# Fitting a nanobody to a VOC family protein

The surface this nanobody covers belongs to a VOC family protein from Pseudoalteromonas. Helices and neighbouring loops form most of it, mixing hydrophobic side chains with acidic and other polar ones.

Target sequence: MSNPFHLSLVVPELRLSEEFYVNFLGCKKGRDTGKWIDIIFFGHQLTLHQETETMKAQSIDHFGVILEKAEWLSIIQKVEVDTLPFVLPPNEKTNDDNSESGKFIINDPAGNLIEFKFYKKSPLIIVS

Starting nanobody: QVQLQESGGGLVEAGGSLRLSCLGSGLISDYLLIGWFRQAPGKEREFVASIWIRNGKTNYADSVKGRFTISRDNAKNTVYLQMSSLKPEDTAVYYCAGFHKIPHLVWGQGTQVTVSS

Folding the sequences together gives this model.
Amino acid sequence: MSNPFHLSLVVPELRLSEEFYVNFLGCKKGRDTGKWIDIIFFGHQLTLHQETETMKAQSIDHFGVILEKAEWLSIIQKVEVDTLPFVLPPNEKTNDDNSESGKFIINDPAGNLIEFKFYKKSPLIIVS
Amino acid sequence: QVQLQESGGGLVEAGGSLRLSCLGSGLISDYLLIGWFRQAPGKEREFVASIWIRNGKTNYADSVKGRFTISRDNAKNTVYLQMSSLKPEDTAVYYCAGFHKIPHLVWGQGTQVTVSS
């Protein structure tokens, strides 16, 4: 395994955010100190901190993960069964090379935007 | 404005029972999950129990497991916390809070529970 990504978020109510990531999205929890917890977010470390008078949330645009299509679809099913609104409804497209991709966006309890994507053919990031 | 409102607090003897209610100005079916929290004087707010509104799945803090039961009644638009075998250390202001599906955290104003020895 290469180096996993780390993201830290400050949230207004830690235990409600925990319920979403662990029980709704199916992530596993790592360490839990009561003031912050680690979520194993699809192989990456997402640390959630309880908001305090001295620790306030910073705004980020969004974060997310690229999944296999089957898992991408399974999350859509969870969102639809519980009638959670999409911020961006699932959409699929055929890319210029005839490969397929898709994305959708939902909120977590704190209002953070989470983008879930799939690529049938992984994009090339660097060409020489 | 959307709010949650607690009721049912009061004074109760140790070993007694009390039921708290959490009623929303909107439908509770518009929530993904609703929970109960409590705060004793001079202490940090702590989690008590939560319920996933659609499927009724519950979680409890270890300190209340086996004594407290969270439930929902969609027809009455209410989430309940049934407290039994109450102890003086359960004395606190109890709050309900929820994750609304149009995402924001909603808190109630709190209801006092006092358990006398």

All structures and binding changes here come from computer prediction, not laboratory measurement. Each mutant is built on, and compared with, the best design so far, called the template. Numbering is sequential along each chain, and substitutions are always in the binder.

## 1. Gly98Ser/Phe99Arg

What does Gly98Ser/Phe99Arg do in CDR3?

Prediction: Binding is greatly impaired. The template's Phe99 rests against target Phe20, Asp108 and Pro109, while its Gly98 grazes Leu16. The mutant cannot be placed reliably, perhaps because a charge suits this largely nonpolar patch poorly.

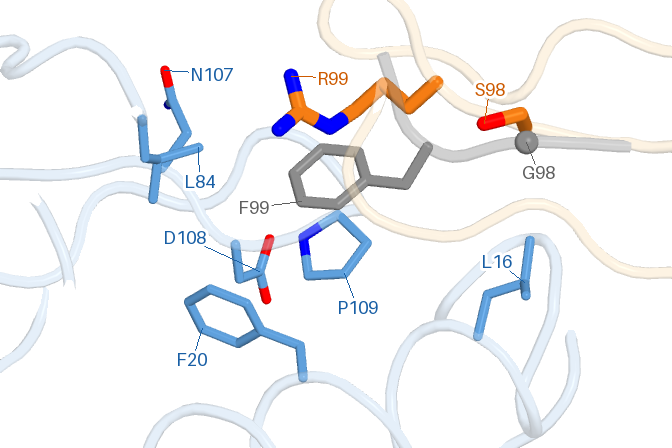
Gly98Ser/Phe99Arg laid onto the template's pose, with old side chains gray, new ones orange, and target residues including Leu16, Phe20 and Pro109 blue. Here and below, any dashes link polar atoms that lie close in one sampled model; some don't hold up in repeat predictions, and the text doesn't count them.

## 2. Leu33Phe/Phe99Leu

What if CDR1 and CDR3 trade side chains, as in Leu33Phe/Phe99Leu?

Prediction: The swap is expected to impair binding severely. Position 33 still touches target Leu16 and Glu19, but Leu99 keeps only Pro109, and binder Lys101 loses target Pro85. Hydrophobic character alone seems insufficient.

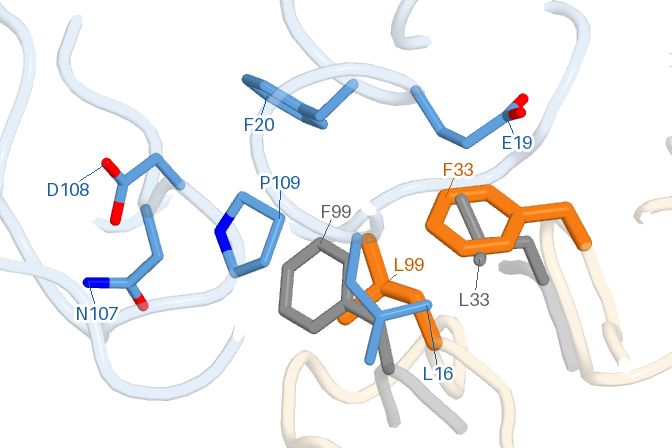
Leu33Phe/Phe99Leu beside target Leu16, Glu19, Phe20 and Pro109.

## 3. Leu33Ile/Gly98Ser

How does Leu33Ile/Gly98Ser fare in the same loops?

Prediction: It impairs modelled binding. Ile33 retains target Leu16 and Glu19, while Ser98 has no lasting partner. Binder Lys101 loses its hydrogen bonds to target Thr83 and the Asp82 backbone, so replacing the flexible glycine may reshape CDR3.

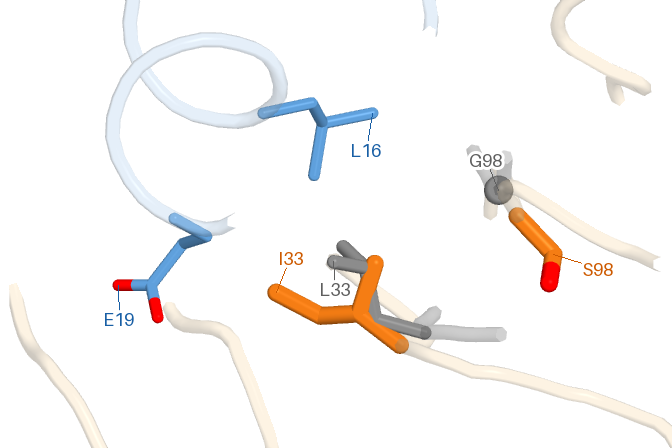
Leu33Ile/Gly98Ser near target Leu16 and Glu19.

## 4. Asn55Thr/His104Gly

What follows from Asn55Thr/His104Gly, in CDR2 and CDR3?

Prediction: Binding improves, and this mutant becomes the template. Before and after, position 55 has no stable contact and position 104 only brushes target Pro109, so the contacts leave the gain unexplained.

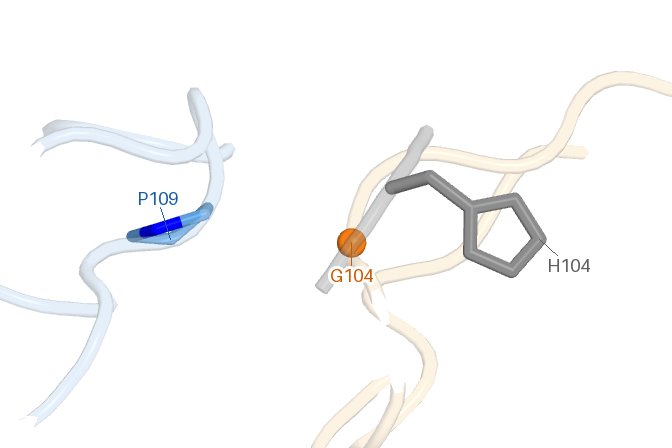
His104Gly next to target Pro109.

## 5. Ser50Tyr/Lys101Gln

How do those two loops respond to Ser50Tyr/Lys101Gln?

Prediction: Binding suffers badly, and no reliable pose emerges. In the template, Ser50 hydrogen-bonds to target Glu19, and Lys101 engages the target stretch from Asp82 to Pro85. Tyrosine may crowd the first site, while the shorter, neutral glutamine may serve the second poorly.

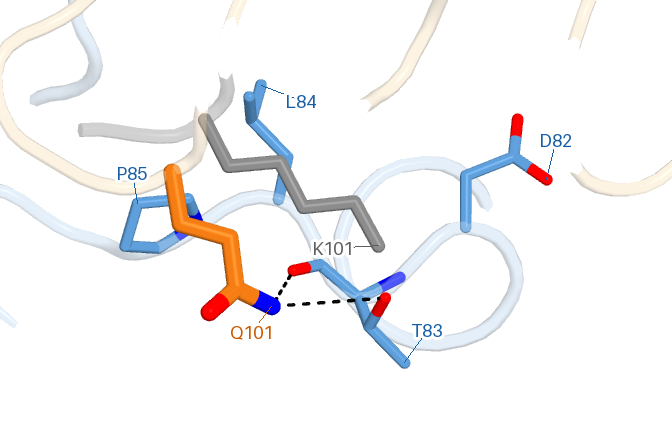
Lys101Gln alongside target Asp82, Thr83, Leu84 and Pro85.

## 6. Ile34Val/Trp52Phe

What happens when Ile34Val/Trp52Phe trims side chains in CDR1 and CDR2?

Prediction: The pair is predicted to improve binding and is carried forward. Phe52 keeps target Asn23 and Phe24 but gives up tryptophan's packing and hydrogen bond with Glu19. Binder Leu32 now reaches target Phe20 and Phe24, suggesting that the smaller ring lets the surfaces settle together. Position 34 makes no lasting contact, though it could contribute indirectly.

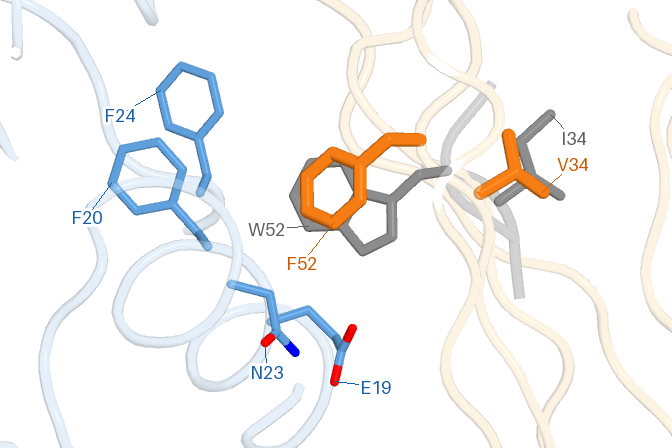
Ile34Val/Trp52Phe with target Glu19, Phe20, Asn23 and Phe24.

## 7. Arg54Asn/Asn59Trp

Where does Arg54Asn/Asn59Trp, within CDR2, lead?

Prediction: It impairs computed binding. Asn54 preserves arginine's hydrogen bond to the target Val81 backbone but loses Thr83. Trp59 lies against target Asn23 and gives up the hydrogen bond to Glu19. Losing that bond, or a positive charge near target Asp82, could be responsible.

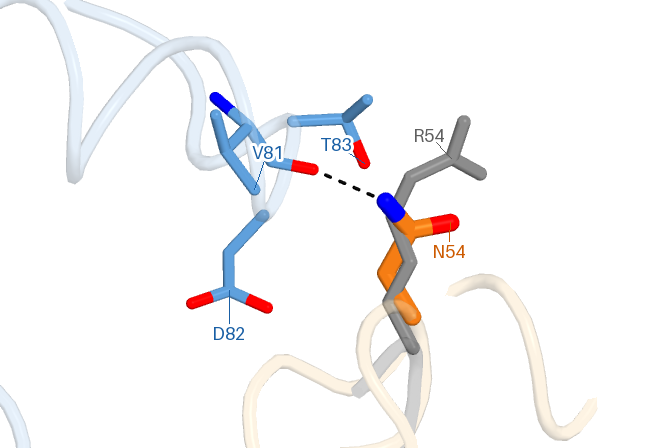
Arg54Asn facing target Val81, Asp82 and Thr83.

## 8. Leu32Asp/Asn59Asp

What is the effect of Leu32Asp/Asn59Asp in CDR1 and CDR2?

Prediction: Binding is sharply impaired, with no dependable pose. The template's Leu32 touches target Phe20, Phe24, Asp82 and Leu84, and its Asn59 bonds to Glu19. The aspartates would probably bury charge and repel the target's acids.

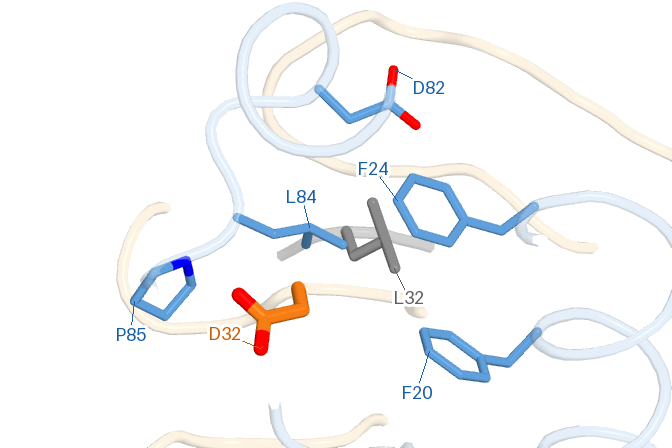
Leu32Asp among target Phe20, Phe24, Asp82 and Leu84.

## 9. Ala97Lys/Phe99Val

How does CDR3 take Ala97Lys/Phe99Val?

Prediction: Binding is essentially unchanged, and the template stays. Val99 keeps target Pro109 and adds Leu16, but loses Phe20, Leu84 and Asp108. Where alanine only grazed target Leu16, Lys97 forms a salt bridge with Glu13, which may offset the lost packing.

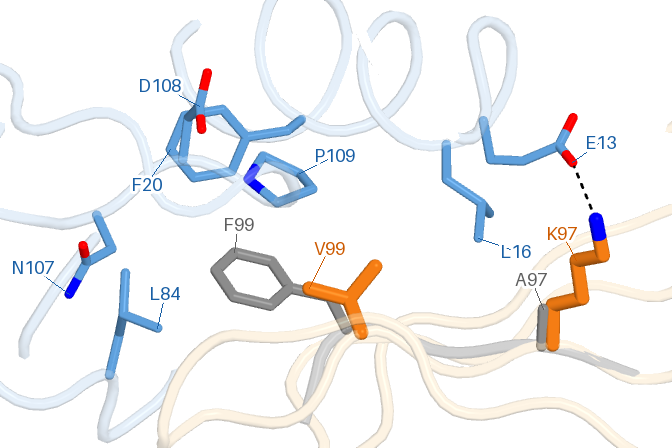
Ala97Lys/Phe99Val with target Glu13, Leu16, Phe20 and Pro109.

## 10. Phe52Tyr/Phe99Tyr

What if Phe52Tyr/Phe99Tyr adds a hydroxyl to each ring?

Prediction: This is expected to impair binding greatly, despite new hydrogen bonds from Tyr52 to target Asp82 and from Tyr99 to the target backbone at Asn107 and Asp108. Position 52 loses target Asn23, and binder Ser50 loses its bond to Glu19. The new bonds may not repay the cost of stripping water from the hydroxyls.

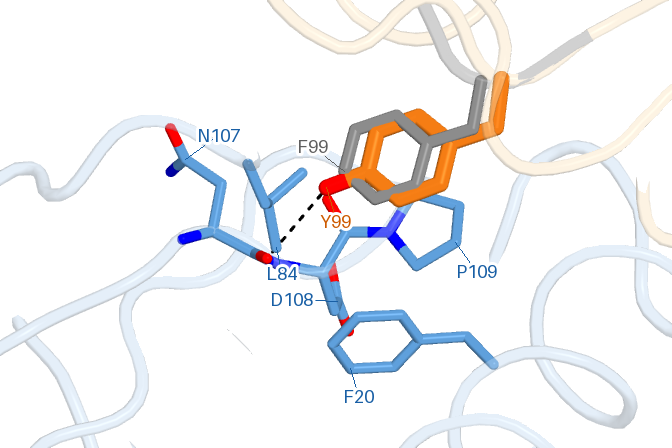
Phe99Tyr beside target Phe20, Asn107, Asp108 and Pro109.

## 11. Leu33Ile/Pro103Tyr

What comes of Leu33Ile/Pro103Tyr, in CDR1 and CDR3?

Prediction: Modelled binding improves, giving a new template. Ile33 adds target Phe20 to Leu16 and Glu19, although binder Ser50 loses its hydrogen bond to Glu19. Neither residue at 103 holds a stable contact. Better packing or a changed loop could explain the gain, which also casts suspicion on Gly98Ser in mutant 3.

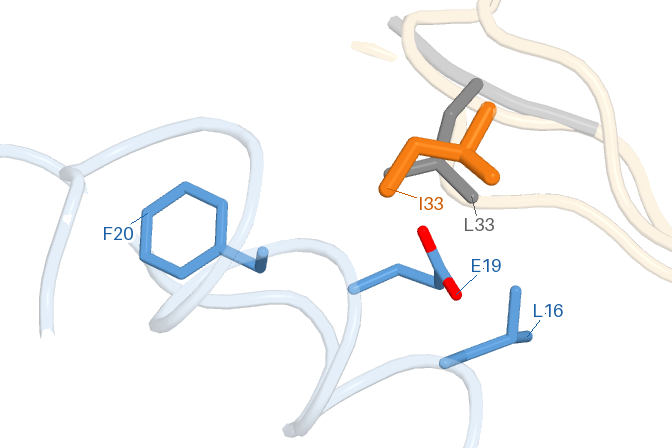
Leu33Ile against target Leu16, Glu19 and Phe20.

## 12. Lys101Ile/Leu105Phe

How does a more hydrophobic CDR3, with Lys101Ile/Leu105Phe, perform?

Prediction: Binding is heavily impaired. Phe105 extends from target Pro12 to Glu13 and Leu16 and gains a backbone hydrogen bond with Pro109. Ile101 still touches target Leu84 and Pro85 but loses lysine's bonds to Asp82 and Thr83, which plausibly matter more than the added packing.

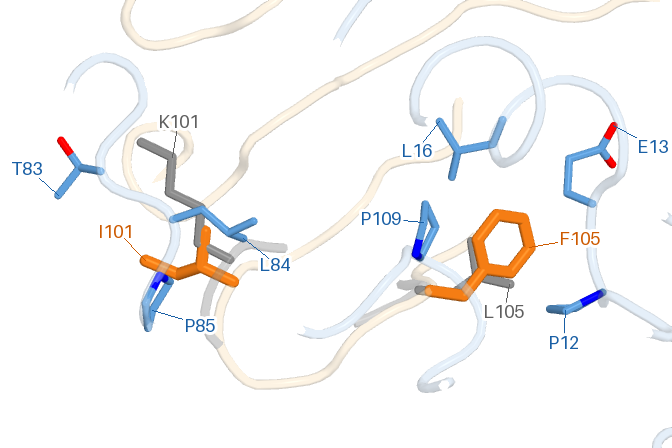
Lys101Ile/Leu105Phe with target Pro12, Glu13, Leu16, Thr83 and Pro85.

## 13. Ser50Arg/Gly98Leu

What happens when Ser50Arg/Gly98Leu enlarges small residues in CDR2 and CDR3?

Prediction: Computed binding falls steeply, and the pose is uncertain. The template's Ser50 and Gly98 only skim target Glu19 and Leu16, respectively. Light contact need not mean spare room, and the larger side chains may not fit.

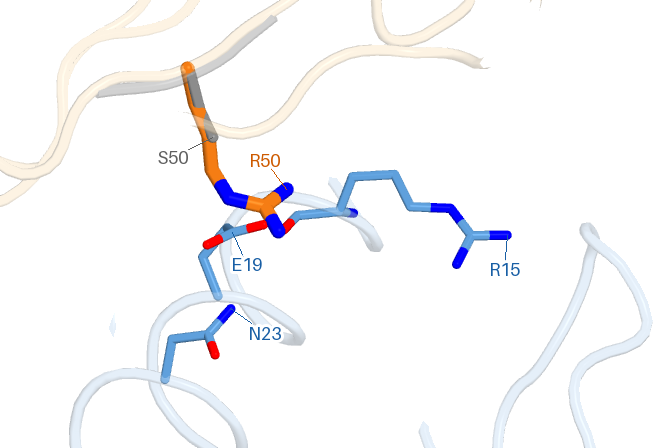
Ser50Arg laid onto the template's pose, near target Arg15, Glu19 and Asn23.

## 14. Phe99Ser/Lys101Asn

What about smaller polar residues in CDR3, through Phe99Ser/Lys101Asn?

Prediction: They are predicted to impair binding severely. Ser99 retains only target Pro109, and Asn101 only Pro85. Losing aromatic packing together with lysine's hydrogen bonds probably loosens the loop's hold.

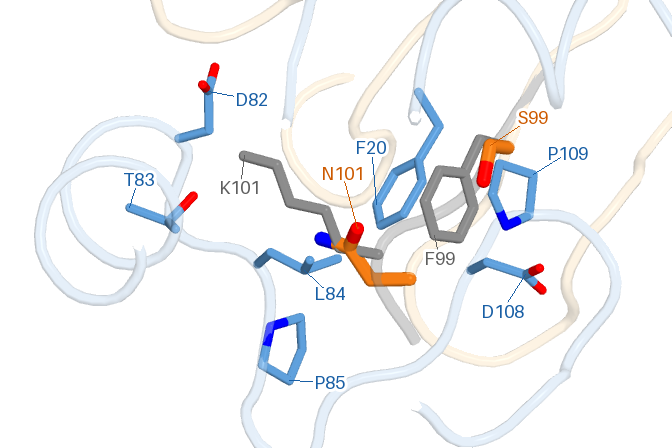
Phe99Ser/Lys101Asn near target Phe20, Asp82, Thr83, Pro85 and Pro109.

## 15. Leu32Trp/Lys57Thr

What does Leu32Trp/Lys57Thr bring to CDR1 and CDR2?

Prediction: A large loss of binding. Trp32 keeps target Phe20 but trades Phe24 and Asp82 for Leu84 and Pro109. Binder Ile33 and Phe99 both lose Phe20, suggesting that the bulky ring displaces them. Thr57 also lacks lysine's hydrogen bond to target Asn23.

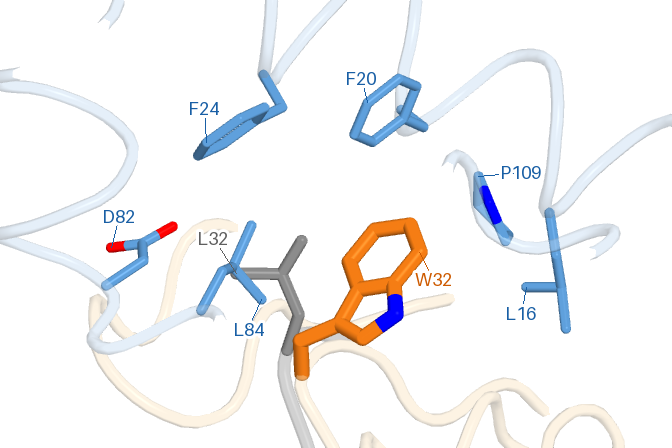
Leu32Trp among target Phe20, Phe24, Leu84 and Pro109.

## 16. Phe52Tyr/Phe99Arg

How does Phe52Tyr/Phe99Arg fare, across CDR2 and CDR3?

Prediction: It strongly impairs modelled binding and yields no trustworthy pose. The template's Phe52 covers target Glu19, Asn23 and Phe24, and its Phe99 sits by Phe20 and Leu84. As in mutants 1 and 10, polar groups may be costly here, though neither substitution is tested alone.

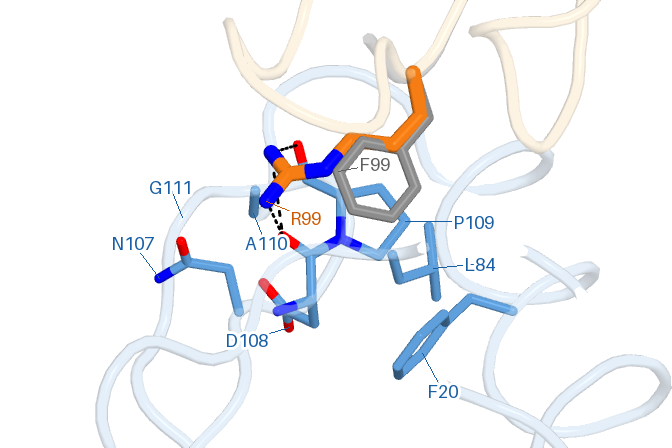
Phe99Arg beside target Phe20, Leu84, Asp108 and Pro109.

## What this target wants from a binder

The best design is mutant 11, carrying Leu33Ile/Ile34Val/Trp52Phe/Asn55Thr/Pro103Tyr/His104Gly. It is predicted to bind far better than the starting nanobody, with a confidently modelled interface.

Final sequence: QVQLQESGGGLVEAGGSLRLSCLGSGLISDYLIVGWFRQAPGKEREFVASIFIRTGKTNYADSVKGRFTISRDNAKNTVYLQMSSLKPEDTAVYYCAGFHKIYGLVWGQGTQVTVSS

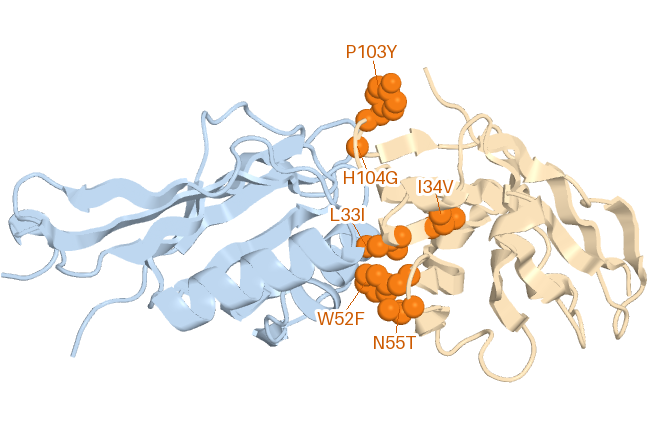
The final complex, with the target pale blue, the binder pale orange, and side chains that differ from the start as orange spheres.

The predictions favor a closely fitted hydrophobic centre, with binder Leu32, Ile33, Phe52 and Phe99 covering target Leu16, Phe20, Phe24 and Leu84. Valine at 99 is tolerated alongside Lys97, without a net gain.

Around this centre they favor polar partners: binder Lys101 for target Thr83 and the Asp82 backbone, Arg54 for Asp82, Asn59 for Glu19, and Lys57 for Asn23. The binder's framework adds salt bridges from Arg45 to target Glu13 and from Glu44 to target Lys35, plus aromatic packing from Phe37, Phe47 and Trp107.

Because substitutions come in pairs, individual effects remain inferences. Within that limit, the predictions favor keeping binder positions 50 and 98 small, retaining lysine at 101, and avoiding acidic or very bulky residues at 32, tyrosine at 52, and polar side chains at 99.